The target, a bacterial STAS/SEC14 domain-containing protein: MRYNPKFKIWLDNNVLIAMVKGSWSQQDAEDFAQEFKAVVTPLLGDDWASVMLLDNWHLGVPGIEPVIKDLVRWKIARGLRYSAHVYWPSTVKEFQLDKMVQDVNSRFELQKFKQPQQAFDWLETHGFNTDNQQKLAVD

The starting design, an 81-residue minibinder: HLSPRSRRLRRQLLRLAREVLRMQRSGIINDPAAPPEVVSRAAQGDPAARRELDRFSDDDVEQLINYLTVSIAQARAAAAQ

Predicted starting complex, target first:
């Protein structure tokens, strides 16, 4: 698995946490999808949740859209129940995210938050707890 | 009031958006990805859409410029043999 400084993905209990940053090439999206699937593997077979930290993400080229859309379908088919997206309001982030994250079934819920603590609190109300919310990728 | 730089960025974005619209109308084999609807309306001269575009941050405008630049380049490369 190749190191990519534009993202970091880890598990905390049954929650996958991804910190993403910068402007993404198609290769960045492909690397992210590959690492995402590898990291989440221990949670498959059960319901799980995710937190996507998007404040420092600056969109990707159009070519990332089919890659991430396929990843989103894959996640939902494999037990993702709740996803929290964390970013300060941005028309352009919403524009690209809306193309890639489309409602594919009624068992999945996505919520948007301005701050990470709100996302973790929301997941806790659904039974998805985290032990080390202060672990963020260091620049 | 936008700075001269901010005005240049929005003009650049609108030029790219107009180019996307021209390519889509010409029937190029692989259409470029469309900009946000408000940007398309602004590129076509809608005054309300242009005022809304003025309220975007410069960072957002720069991100869209990069997005449309790559979209156009990819569409042109796909049309070439």
């Amino acid at each position: 698995m190749r190191y990519n400084p534009k993202f970091k993905i880890w598990l905390d209990n049954n929650v996958l946490i991804a910190m993403v940053k910068g402007s993404w090439s198609q290769q960045d999206a492909e690397d992210f999808a590959q690492e995402f699937k590898a990291v989440v593997t221990p949670l498959l077979g059960d319901d799980w949740a995710s937190v996507m930290l998007l404040d420092n993400w600056h969109l990707g080229v159009p070519g990332i859209e089919p890659v991430i859309k396929d990843l989103v379908r894959w996640k939902i088919a494999r037990g993702l129940r709740y996803s929290a997206h964390v970013y300060w309001p941005s028309t352009v982030k919403e524009f690209q995210l809306d193309k890639m994250v489309q409602d594919v079934n009624s068992r999945f819920e996505l919520q948007k938050f301005k701050q990470p603590q709100q996302a973790f609190d929301w997941l806790e109300t659904h039974g998805f707890n985290t032990d080390n919310q202060q672990k963020l990728a260091v620049d | 009031h936008l700075s001269p730089r901010s005005r240049r960025l929005r003009r650049q974005l609108l030029r790219l958006a107009r180019e996307v619209l021209r390519m889509q109308r010409s029937g190029i084999i692989n259409d470029p990805a469309a900009p946000p609807e408000v940007v398309s309306r602004a590129a076509q001269g809608d005054p309300a859409a242009r005022r809304e575009l003025d309220r975007f941050s410069d960072d957002d405008v720069e991100q869209l410029i990069n997005y449309l630049t790559v979209s156009i380049a990819q569409a042109r490369a796909a049309a070439a043999q």

The site spanned two stretches of the target, H58 to E65 and S90 to K99, each running from a loop into a helix. From binder helix 4, D60 lay against target V92, Q63 against H58 and L59, L64 against V92 and F95, and V70 against V61 and P62. Binder Y67 touched target V61, P62, E65 and F95 and hydrogen-bonded to E65 and K99. In the binder's loops, A33, P36 and F56 met target P62, F95 and T91, respectively. All structures and changes in binding described here came from computation, not experiment.

## A33W and P36F

The first mutant paired A33W with P36F and ranked far lower than the start. Binder A33 and P36 had rested on target P62 and F95, but with aromatic rings at both loop positions the binder could not be placed reliably. Either ring may have been too bulky.

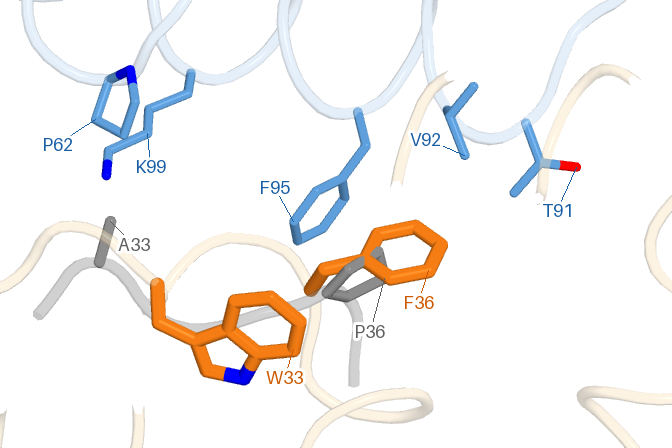
Binder swaps A33W and P36F, with old side chains gray, new ones orange, and target P62, T91, V92, F95 and K99 blue. Only one of the repeated predictions is pictured each time, with dashes for its possible hydrogen bonds; only those that persist from model to model count as bonds in the text.

## A34I and D60L

With A34I and D60L, the modelled interface deteriorated sharply. Binder A34 had only grazed target F95 and K99, while D60 had sat against V92. Although leucine might seem a natural partner for valine, no dependable complex emerged to show which swap did the harm.

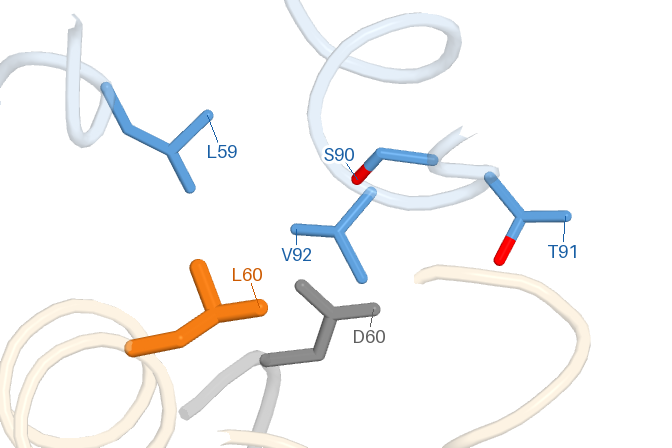
Binder swap D60L beside target L59, S90, T91 and V92.

## P36F and Q74F

P36F together with Q74F was strongly disfavored by the calculation. Binder P36 had leaned on target F95, and Q74 in helix 4 had scarcely reached P62. The mutant's placement was uncertain. Sharing P36F with the first mutant made that swap a suspect, though it was never tested alone.

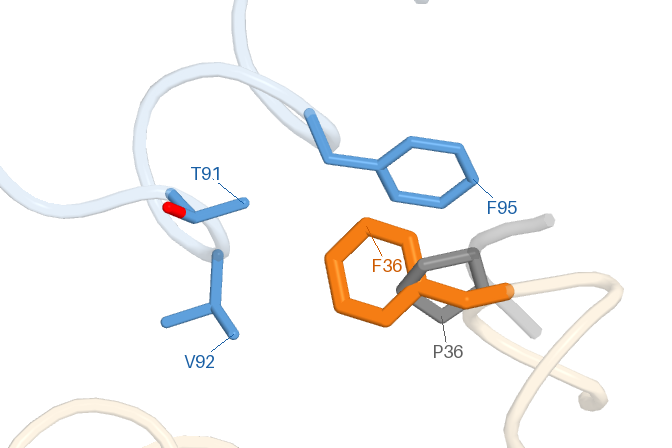
Binder swap P36F with target T91, V92 and F95.

## D60I and Y67I

Two helix 4 swaps, D60I and Y67I, were predicted to impair binding severely. Binder D60 had touched target V92, and Y67 had bridged both stretches of the site. Isoleucine lacks tyrosine's reach and hydroxyl, which may explain why the model found no convincing fit.

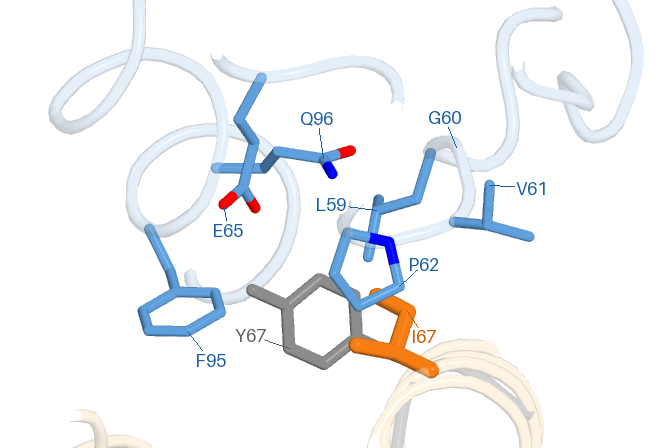
Binder swap Y67I among target V61, P62, E65 and F95.

## Q44R

Q44R left the ranking essentially unchanged and was not kept. Neither glutamine nor arginine at this position in binder helix 2 made lasting contact with the target, so the added charge presumably had no partner.

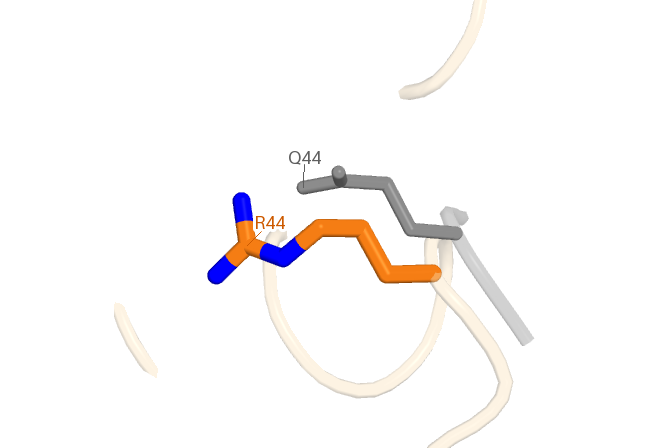
Binder swap Q44R, with no target residue near enough to draw.

## F56I and L64K

The mutant carrying F56I and L64K was much less likely to bind, by the model. Binder F56 had covered target T91, and L64 had covered V92 and F95; their replacements could not be located with confidence. Burying a charged lysine on that nonpolar patch was plausibly costly, as losing the ring may have been.

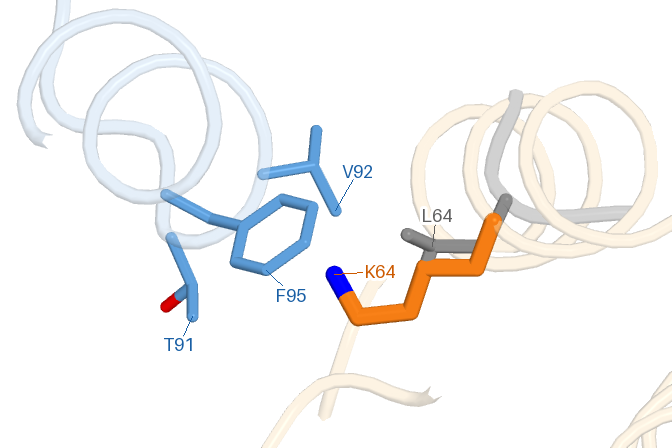
Binder swap L64K near target T91, V92 and F95.

## P36V and P47G

Replacing two prolines, through P36V and P47G, gave a mutant that ranked lower, so the start remained the current lead. Binder P36 had touched target F95, whereas P47 in helix 3 had no regular partner. The new binding mode was unclear, perhaps because the swaps loosened the backbone.

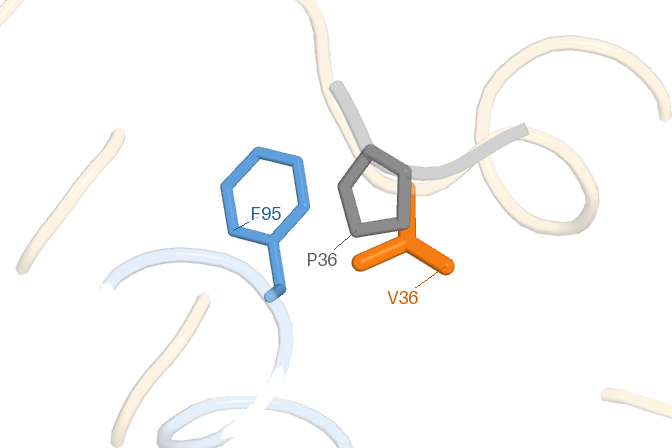
Binder swap P36V next to target F95.

## P35Q

With P35Q alone, the modelled interface improved greatly, and this mutant became the current lead. Like the proline, the glutamine only brushed target F95. The new contacts arose nearby in the binder loop: D31 formed a salt bridge with target K99, and the A33 backbone hydrogen-bonded to the same lysine, which gave up its bond to binder Y67. Proline restricts backbone geometry, so its removal probably let the loop settle around K99.

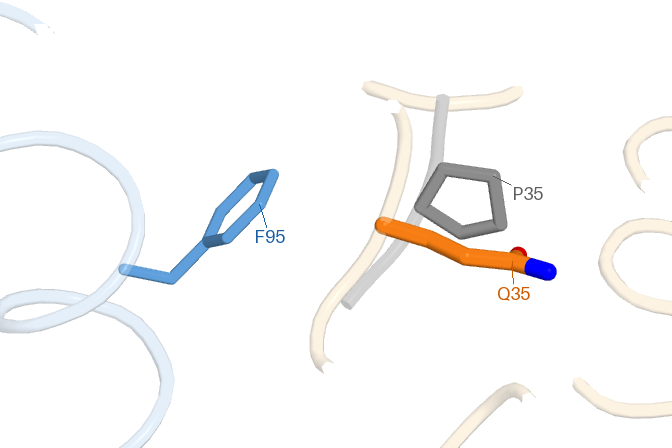
Binder swap P35Q alongside target F95.

## V38Q and V70L

V38Q with V70L was disfavored relative to the current lead. In binder helix 2, position 38 lost its faint touch on target T91. L70 kept the valine's contacts with target V61 and P62, but binder Q63 came away from L59. The longer leucine may have nudged helix 4, though V38Q could also have been responsible.

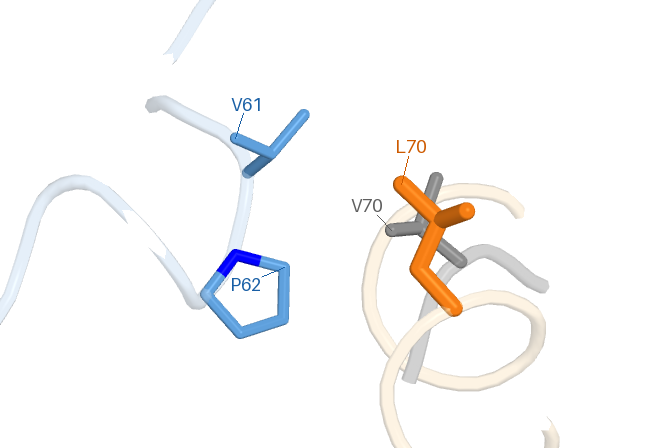
Binder swap V70L with target V61 and P62.

## Y67Q

The single swap Y67Q was predicted to impair binding drastically. The binder's tyrosine had lain across target V61, P62, E65 and F95, with a hydrogen bond to E65, and glutamine yielded no trustworthy complex. Since glutamine can also form hydrogen bonds, the ring's broad surface and reach were probably what it failed to replace.

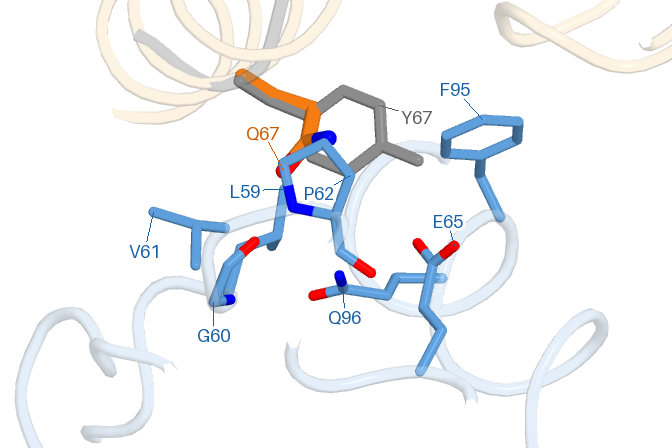
Binder swap Y67Q amid target V61, P62, E65 and F95.

## P36V and D60T

Combining P36V and D60T sent the design far down the ranking. In the current lead, binder P36 met target F95, while D60 touched V92 and hydrogen-bonded to S90. Threonine, branched close to the backbone, may have suited the helix or that bond poorly, but the predicted arrangement was too doubtful to apportion blame.

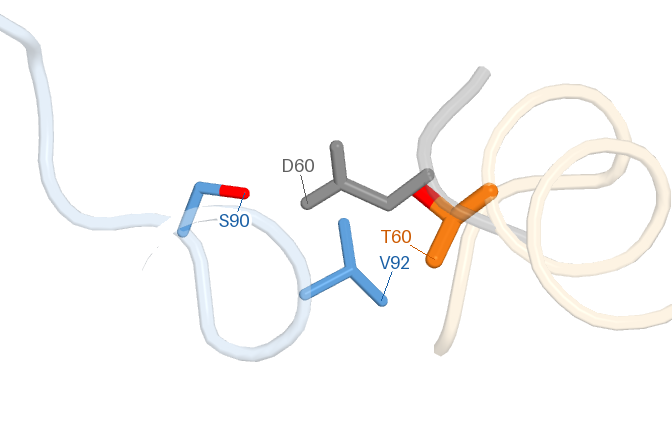
Binder swap D60T beside target S90 and V92.

## D31Q and Y67M

After D31Q and Y67M, the modelled interface deteriorated badly. The binder shifted: Q31 exchanged the salt bridge with target K99 for contact with P62 and a hydrogen bond to the G63 backbone. Binder M67 lay on target L59, G60 and V61, away from P62, E65 and F95.

Elsewhere, binder D60 gained a hydrogen bond to the target's T91 backbone, and Q63 bonded to S90 and touched V92. However, binder A33, F56 and V70 lost their links to target K99, T91 and P62, respectively. The fresh contacts apparently could not replace the old anchors.

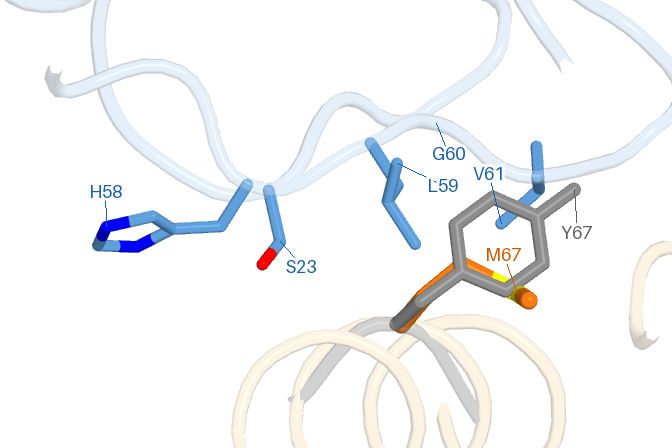
Binder swap Y67M with target S23, H58, L59, G60 and V61.

## Y67W

Y67W made the design less likely to bind, by the model. The binder's tryptophan retained target P62, F95 and the hydrogen bond to E65, and it reached K99 but lost V61. The setback was milder than with glutamine, suggesting that an aromatic ring suited this spot and that tyrosine had the better shape.

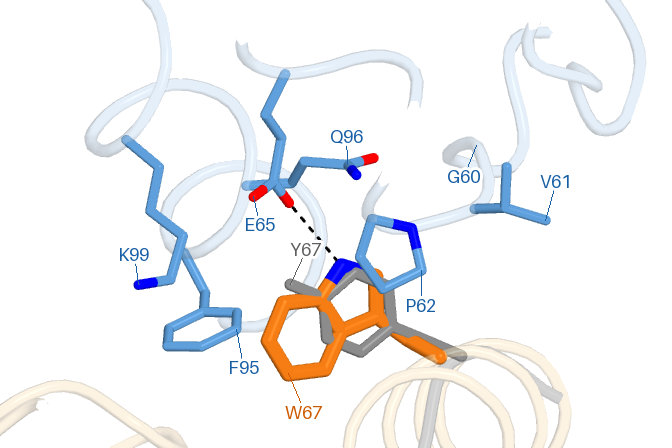
Binder swap Y67W among target V61, P62, E65, F95 and K99.

## D60E and S71L

D60E and S71L together were predicted to improve binding, and both joined P35Q in the current lead. Binder E60 preserved the hydrogen bond to target S90 and the contact with V92. L71 settled against target P62, which serine had hardly reached. Better nonpolar coverage and glutamate's greater preference for helices were both plausible reasons, and neither swap was tried separately.

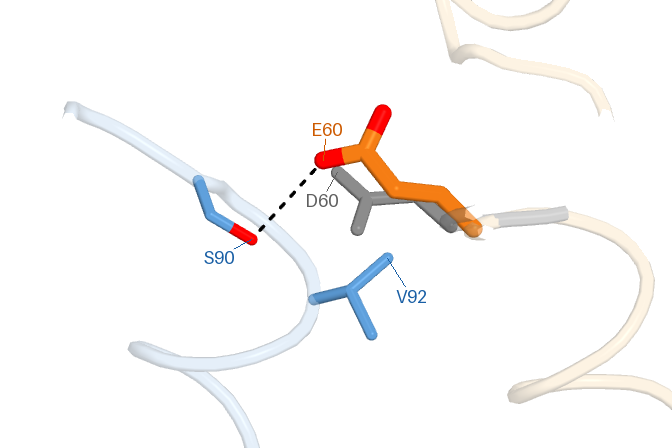
Binder swap D60E near target S90 and V92.

## P36Y and Y67I

The P36Y and Y67I mutant ranked far below the current lead. Both original binder residues had contacted target F95, and Y67 had also held V61, P62 and E65. The model could not settle on a placement, echoing earlier mutants with a ring at 36 or isoleucine at 67.

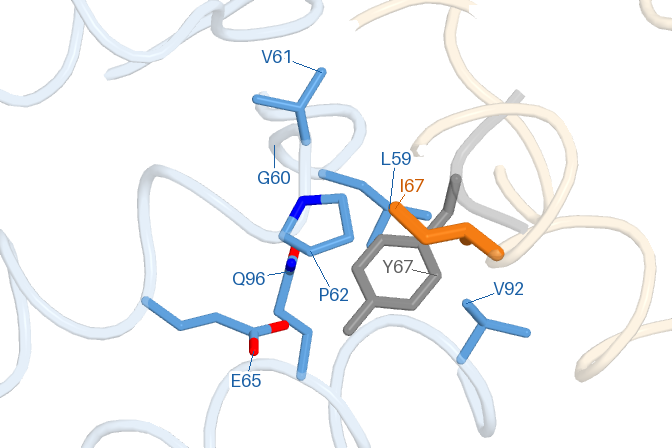
Binder swap Y67I with target V61, P62, E65, V92 and Q96.

## E37A

E37A was neither favored nor disfavored by the calculation, and the current lead stood. Neither side chain at this position in binder helix 2 engaged the target consistently, so its charge appeared dispensable.

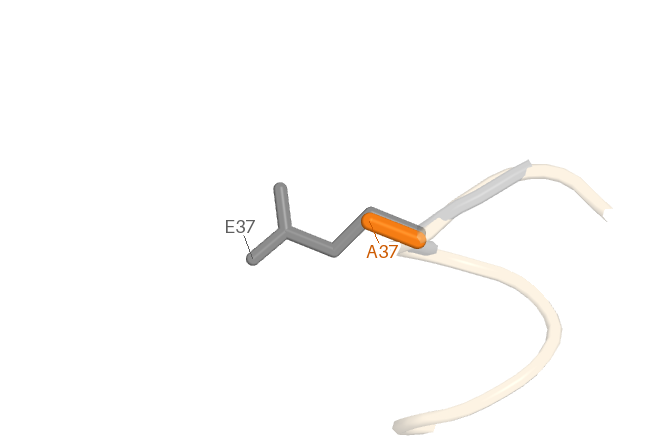
Binder swap E37A, with no target residue close enough to appear.

## A34E and L64V

A34E plus L64V was predicted to impair binding. Where binder A34 had skimmed target F95 and K99, E34 made a salt bridge to K99, and Y67 regained its hydrogen bond to that lysine. Binder V64 still touched target V92. These contacts did not explain the decline, though valine's smaller size or a second acid competing for K99 might have contributed.

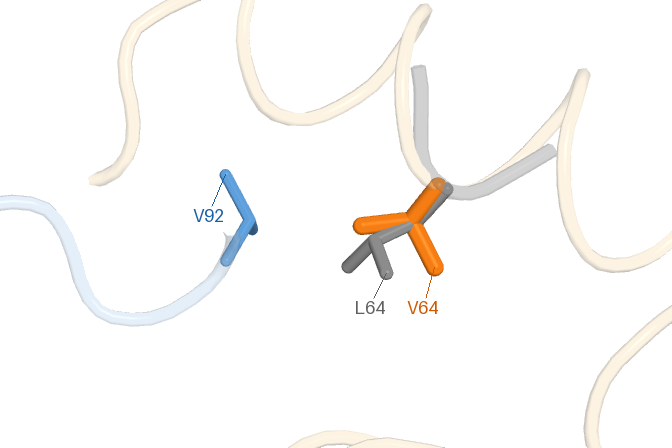
Binder swap L64V next to target V92.

## Q35M

With Q35M the design ranked about level, and glutamine was retained. Both side chains made only glancing contact with target F95. This supported the inference that removing proline from binder position 35 had mattered more than adding an amide.

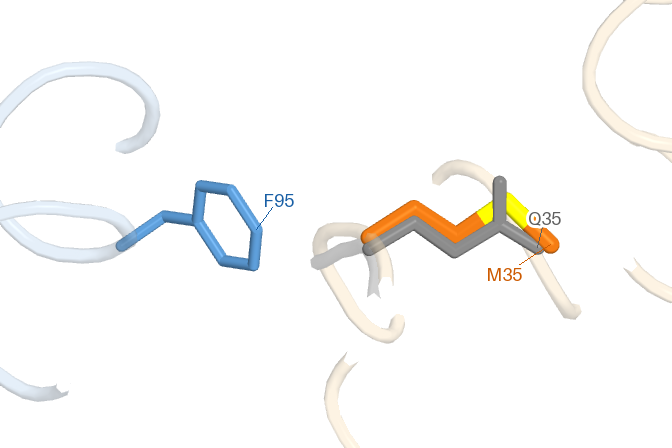
Binder swap Q35M beside target F95.

## The final design and the target's preferences

The best design carried P35Q, D60E and S71L, ranked far higher than the start, and had a confidently predicted interface.

Its sequence: HLSPRSRRLRRQLLRLAREVLRMQRSGIINDPAAQPEVVSRAAQGDPAARRELDRFSDDEVEQLINYLTVLIAQARAAAAQ

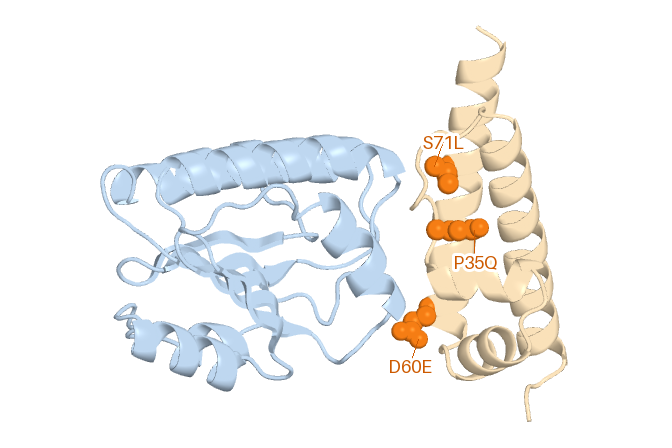
The whole final complex, with the target pale blue, the binder pale orange, and side chains that differ from the start as orange spheres.

The predictions favored a helix spanning both stretches of the site, centered on a tyrosine at binder position 67 that covered target V61, P62 and F95 and hydrogen-bonded to E65. Nonpolar binder residues completed the surface: V70 on target V61 and P62, L71 on P62, L64 on V92, and F56 on T91 and V92. An acidic residue at binder position 60 bonded to target S90, while Q63 lay along H58 and L59.

In the binder loop, the calculation preferred glutamine or methionine to proline at 35, and the best design held target K99 through D31 and the A33 backbone, with P36 on F95. It disfavored every replacement tried for Y67. Mutants that replaced P36 or L64, or removed the acid at 31 or 60, also ranked lower, although each carried a second swap. Swaps away from the interface, at 37 and 44, brought no predicted benefit, and an extra salt bridge did not guarantee one.